Target, a NUDIX domain-containing protein from a Gemmatimonadota bacterium: MKIRHRAYAYITNGSRLLLFTHPEAPEAGIQVPAGTIEPGEDPQDAVMREAKEETGLTELRYEQFLAQDTRDMRDCGREELQYRWFFHLSVQGPTEETWRHGEHAEDGSVIHPFDFFWADVRALPKLVANYDDKIDLLVESMNARKAGIP

Starting binder, a 68-residue minibinder: LHFTEDRPLTSEEIEEVVKEAMREAEKEEGEELGDKNFKRLYDFLKNSPNAKGAYERAKKFARILLRQ

Here is the predicted structure of the unmutated complex.
Amino acid sequence: MKIRHRAYAYITNGSRLLLFTHPEAPEAGIQVPAGTIEPGEDPQDAVMREAKEETGLTELRYEQFLAQDTRDMRDCGREELQYRWFFHLSVQGPTEETWRHGEHAEDGSVIHPFDFFWADVRALPKLVANYDDKIDLLVESMNARKAGIP
Amino acid sequence: LHFTEDRPLTSEEIEEVVKEAMREAEKEEGEELGDKNFKRLYDFLKNSPNAKGAYERAKKFARILLRQ
């Protein structure tokens, strides 16, 4: 059984959560930004790095750590155990309603194009691989921040 | 498995492409996809069966599955 440490980014703008699909493989389903935490890397630093790299957004703010758990990935077809860290991030300022972004190869070509879009946290589509496991904690975090407004 | 024809793959060709694409993606990433993902890749190519580029499309999907 392989062990992997992953950081998951629940990125919000108002009541909406940032999601993406893979235009080259739509059957891979809908995800939130996430990535592997490097050896020795702080999970908070990892989620900020991965979120910026994958989305292309420059105005991301770290809001809160939500949860850490361990998940057996065999129900998704992988012989892997994941130590998962979930974070609330927010976008400061305007964004496109949809956009394409992704990792680039050394020759400048896009290796993994992602198609980003927003969905209301109360009406989310089905996500793969339990990417939506901590949405209730996200909503609590979002509500706490609204209550902090004078 | 380097098909250049603009034609649909046969079921046997799809199986061969999927096996090789999985093998290469697993080798590159140092991780295993497992039998459940063989069916996902097979169905992916069945729904996008053009022989031209099939191996590269299957390998890309396998890499995405390895990162989920």

The target site combines charged strand residues, including K2, R4, R6 and E103, with loops around H22–A25, G77–E79 and V128, and helical residues such as E27, A28 and Y131. All structures and outcomes here are computed, and no binding has been measured. The starting binder, our first baseline, has no reliable predicted position on the target.

Does the R40I variant enhance predicted binding? No, it reduces it. The mutation puts a branched hydrocarbon in place of a positive side chain in binder helix 2. Neither design docks reliably, so contacts cannot explain the drop.

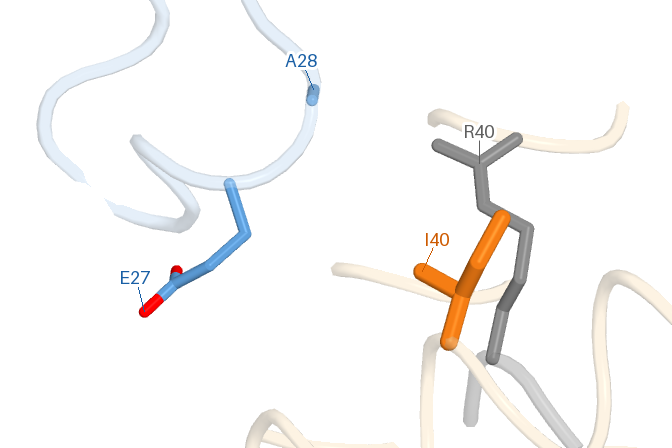
R40I is shown with target E27 and A28, with the old side chain gray, the new one orange and target residues blue. In every panel, a dashed line is a polar contact in that particular model; the discussion ignores those that don't recur across predictions.

Does the K60R variant lose affinity? No, predicted affinity is preserved. This helix 3 mutation keeps a long, positive side chain, and the binder's placement stays uncertain.

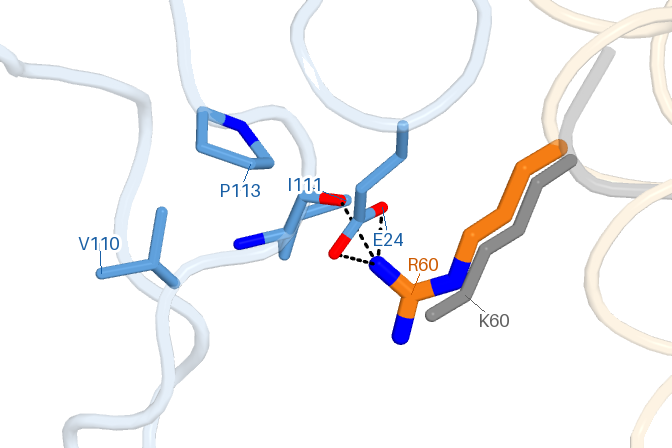
K60R is shown with target E24, V110, I111 and P113.

Is L33Q an improvement or a regression over the baseline? Neither; it is predicted to perform on par. The loop between binder helices 1 and 2 trades a hydrophobic residue for a polar amide, and no clear pose emerges.

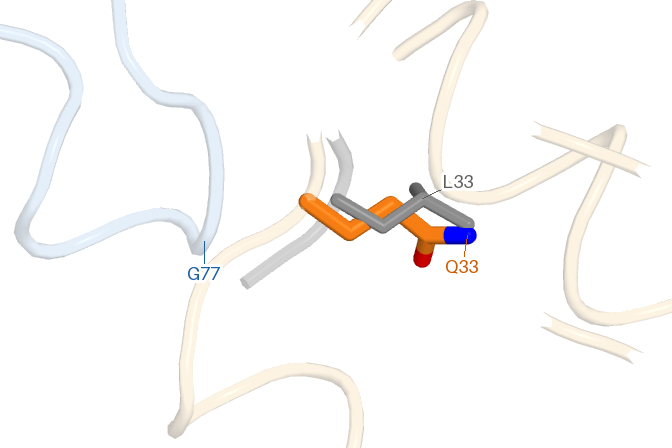
L33Q is shown with target G77.

Consider E31S/L65F. Does it raise, lower or preserve binding? It lowers predicted binding. The binder loop loses a charge and helix 3 gains an aromatic ring, but neither mutation can be singled out, and docking remains unresolved.

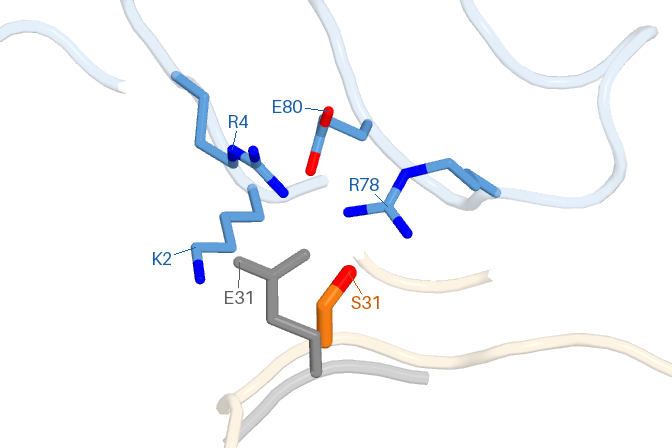
E31S is shown with target K2, R4, R78 and E80.

Does R40W enhance binding? No, modelled binding falls. A bulky aromatic replaces the helix 2 arginine, again without a trustworthy pose to interpret.

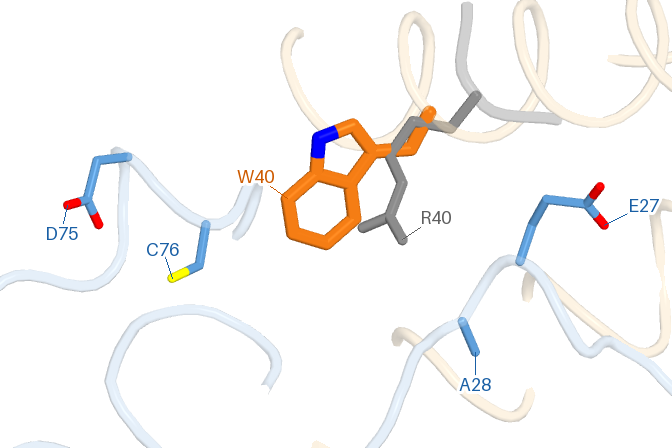
R40W is shown with target E27, A28, D75 and C76.

Does K36F lose affinity? No, computed affinity holds. Exchanging this helix 2 lysine for a nonpolar ring leaves the binder's position unsettled.

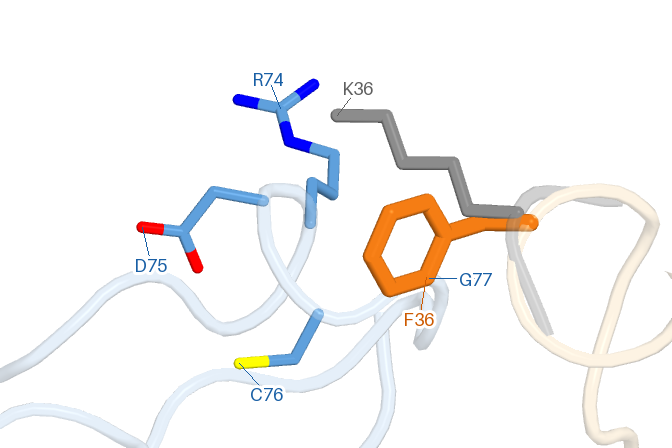
K36F is shown with target R74 through G77.

Is G30Q an improvement or a regression? Neither, according to the prediction. The binder loop gives up a flexible glycine, and there are still no dependable contacts to compare.

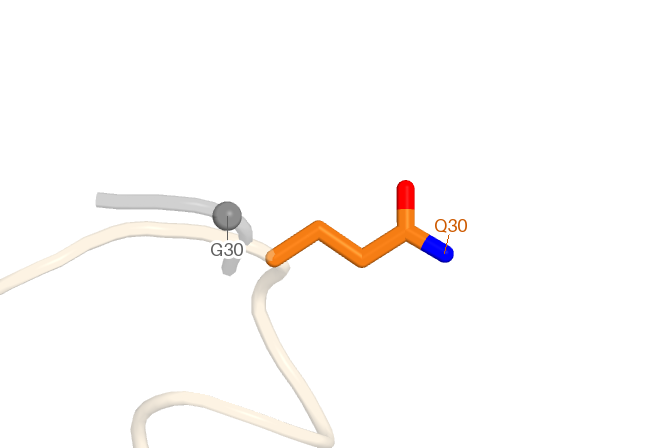
G30Q is shown with no target residue close enough to draw.

Consider R40V. Does it raise, lower or preserve binding? It lowers predicted binding, with placement still uncertain. Isoleucine, tryptophan and valine all fall short here, suggesting that arginine's charge or polar reach matters. The starting design remains the baseline.

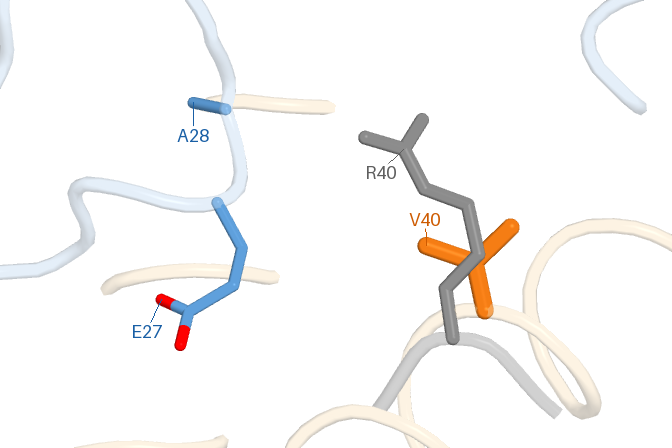
R40V is shown with target E27 and A28.

Does E31V/G34N enhance binding? Yes, predicted binding improves, and the binder now takes a well-defined pose. In its loop, V31 rests against target K2 and E80. Binder N34 hydrogen-bonds to target E79 and the R74 backbone, pairs backbone to backbone with G77, and lies against G77 and E79.

Valine offers a compact nonpolar surface to long side chains, while asparagine can both donate and accept hydrogen bonds. Either mutation or both could account for the gain, and both enter the baseline.

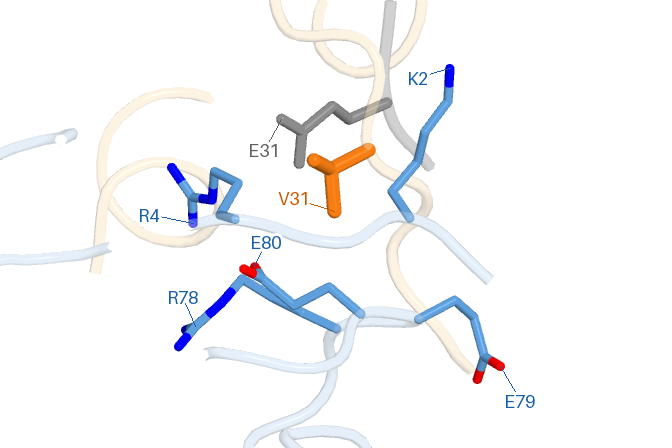
E31V is shown with target K2, R4 and R78 through E80.

Does I64Y lose affinity? Yes, predicted affinity drops sharply. In helix 3, binder I64 sits against target H22, whereas the tyrosine variant no longer docks reliably. The larger, polar-tipped ring may not fit there.

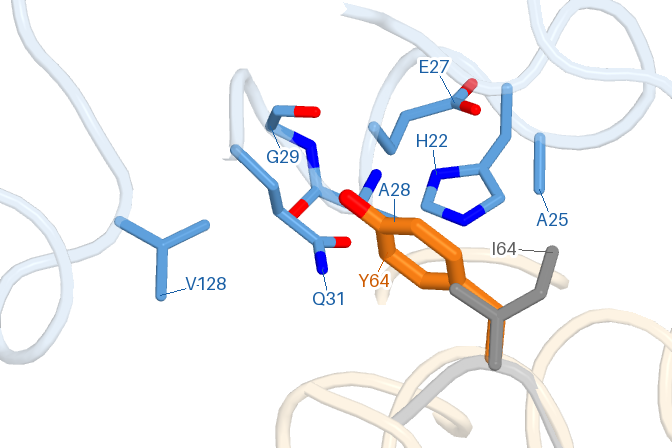
I64Y is laid onto the earlier design's pose, with target H22, A25, E27 and A28.

Is Q68I an improvement or a regression? A large predicted improvement. The binder's terminal glutamine hydrogen-bonds to target Q31 and the A28 backbone and touches Q31 and V128, while its own backbone bonds to target R6, R78 and Y131. Isoleucine nestles against target A28 and V128 and keeps the backbone bond to R78. This nonpolar patch seems to favor a fitted hydrocarbon over an amide.

Elsewhere, binder L33 meets target R78, binder I64 meets target A25, and binder R67 forms a salt bridge with target E54, although binder V31, N34 and N37 give up some contacts. Q68I joins the baseline.

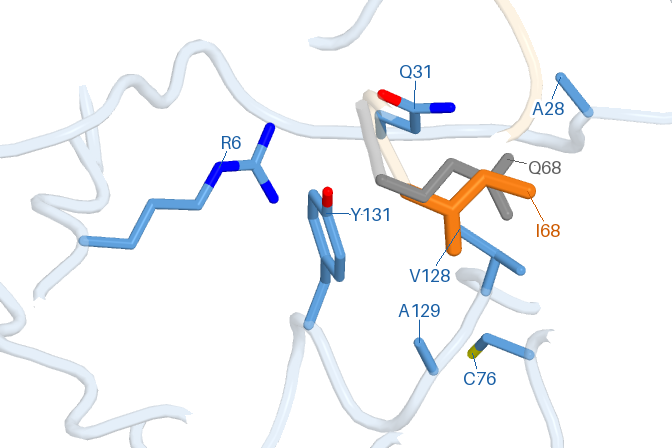
Q68I is shown with target R6, A28, Q31, V128 and Y131.

Consider L66Y. Does it raise, lower or preserve binding? It lowers modelled binding. Binder L66, in helix 3, only grazes target R78, while tyrosine presses against it and adds a backbone hydrogen bond. Binder V31 and N37 gain contacts too. However, binder I68 leaves target V128, and binder R40 and R67 lose hydrogen bonds to target E27 and R6, respectively. The local gain may come at the cost of unseating the terminus.

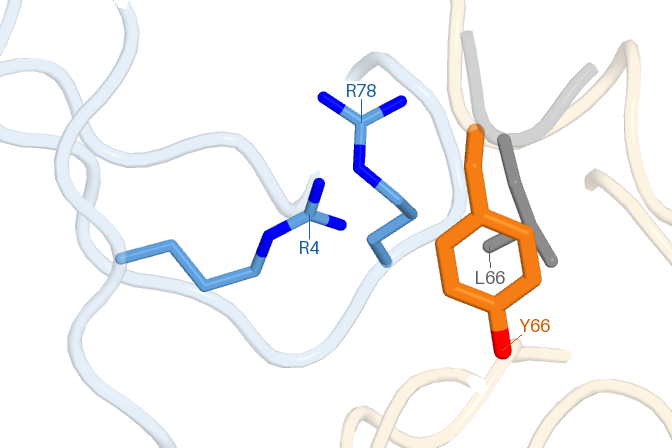
L66Y is shown with target R4 and R78.

Does F61R/I68Y enhance binding? No, it greatly reduces predicted binding. In helix 3, binder F61 lies against target A25 and E27; arginine still touches A25, forms a salt bridge with E27 and bonds to the E24 backbone. Binder Y68 reaches target C76, V128 and A129, but trades packing against A28 for a hydrogen bond, and its backbone bonds to target R6 and Q82 rather than R78.

Binder V31, L33 and R40 also lose their contacts with target K2, R78 and E27, respectively. The new polar interactions apparently fail to compensate, though the blame cannot be divided between the mutations.

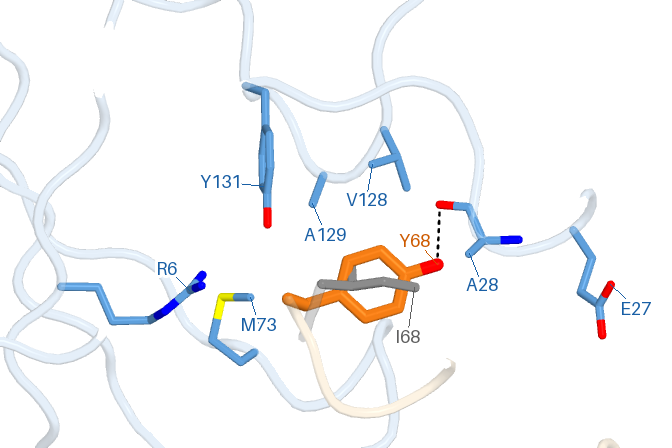
I68Y is shown with target R6, A28, V128, A129 and Y131.

Does I68L lose affinity? Yes, the predicted loss is large. Binder I68 fits against target A28 and V128, but with leucine the whole pose becomes uncertain. These side chains are isomers, so shape, specifically branching next to the backbone, probably matters beyond hydrophobicity.

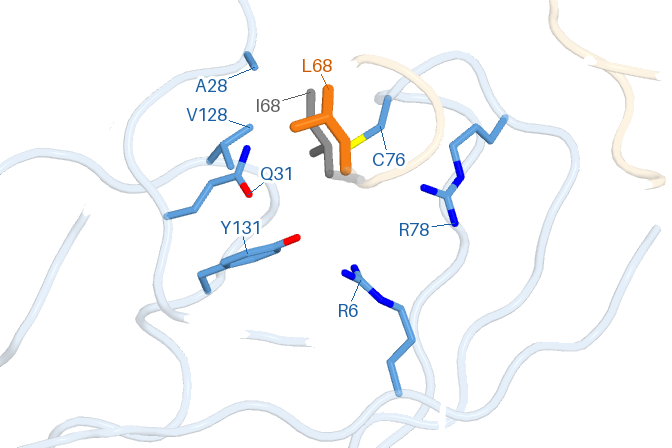
I68L is shown with target A28, R78, V128 and Y131.

Is E29Q/E32Y an improvement or a regression? A large predicted regression. At the end of helix 1, binder position 29 keeps its backbone bond to target K2, and loop position 32 keeps its backbone pairing and packing with target E79. Contacts shift elsewhere: binder L33 leaves target R78, and binder R40 switches from the backbone of target E27 to that of C76.

The mutated residues' own contacts do not explain the drop. Removing negative charge near target K2, R4 and R78 may contribute, but neither mutation is tested alone.

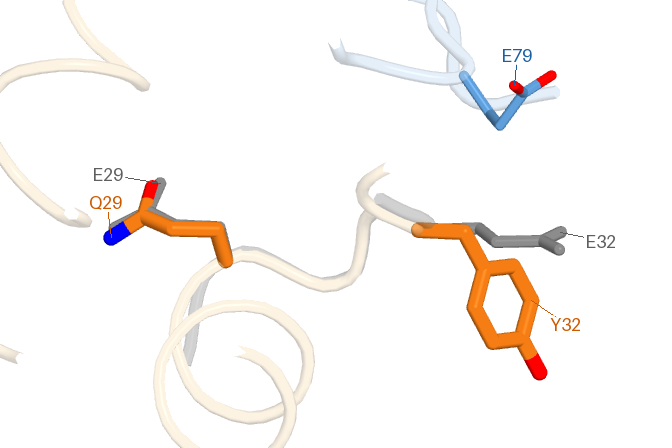
E32Y and E29Q are shown with target E79.

Consider N37M. Does it raise, lower or preserve binding? It raises predicted binding. Both side chains at this helix 2 position touch target G77, but with methionine, binder L65 also settles against target A28 and binder L66 against target R78. A flexible nonpolar side chain may suit the exposed glycine backbone and help seat helix 3. N37M is carried forward.

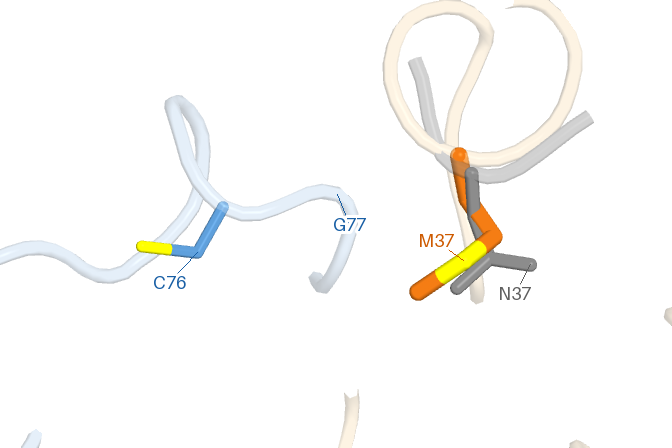
N37M is shown with target C76 and G77.

Does K36E/Y42F enhance binding? No, predicted binding is essentially unaltered. In helix 2, binder position 36 shifts from target D75 to G77, while position 42 makes no lasting target contact with either ring. Binder R40 moves its hydrogen bond from the backbone of target E27 to that of D75. These exchanges may roughly balance, and the baseline stays.

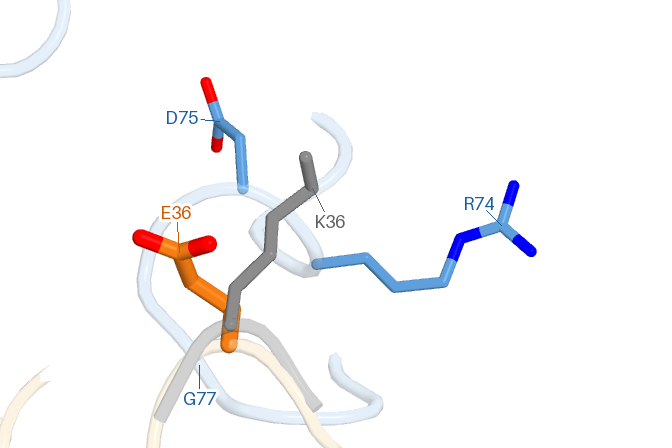
K36E is shown with target R74, D75 and G77.

The best design overall carries E31V/G34N/N37M/Q68I, has a confidently modelled interface and is predicted to bind far better than the start: LHFTEDRPLTSEEIEEVVKEAMREAEKEEGVELNDKMFKRLYDFLKNSPNAKGAYERAKKFARILLRI

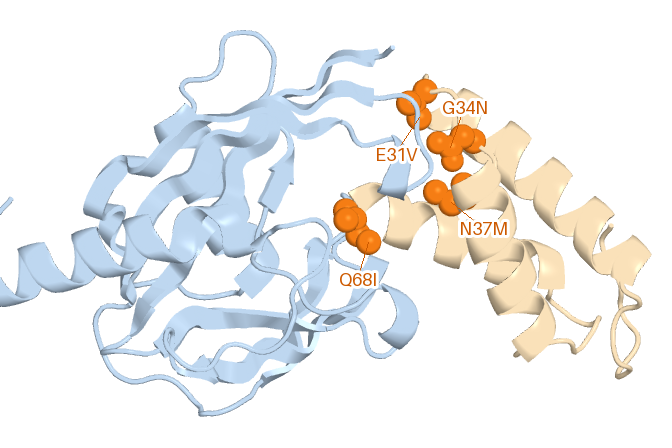
The final complex is shown with the target pale blue, the binder pale orange and side chains that differ from the start as orange spheres.

The predictions favor a binder that engages the target's R74–E79 stretch while covering the nonpolar surface around A25, A28 and V128. Binder position 68 prefers isoleucine, which meets target A28, V128 and Y131 while its backbone bonds to R6 and R78. Nearby, hydrophobic binder residues F61, I64 and L65 cover target H22, A25 and A28. Salt bridges link binder K60 to target E24, and binder R67 to target E54 and E103.

In the binder loop, the favored pairing is compact V31 against target K2 and R78 with hydrogen-bonding N34 at target R74, G77 and E79, supported by nonpolar M37 from helix 2. The predictions also favor keeping binder R40, which bonds to the target E27 backbone, and the acidic binder pair E29 and E32, with E29 forming a salt bridge to target R4. Binder positions 36 and 42 appear more tolerant.

The predictions disfavor hydrophobic replacements at binder position 40, tyrosine at 64 or 66, leucine at 68, and the combinations E31S/L65F, F61R/I68Y and E29Q/E32Y. An added local contact is best weighed against what it displaces across the rest of the interface.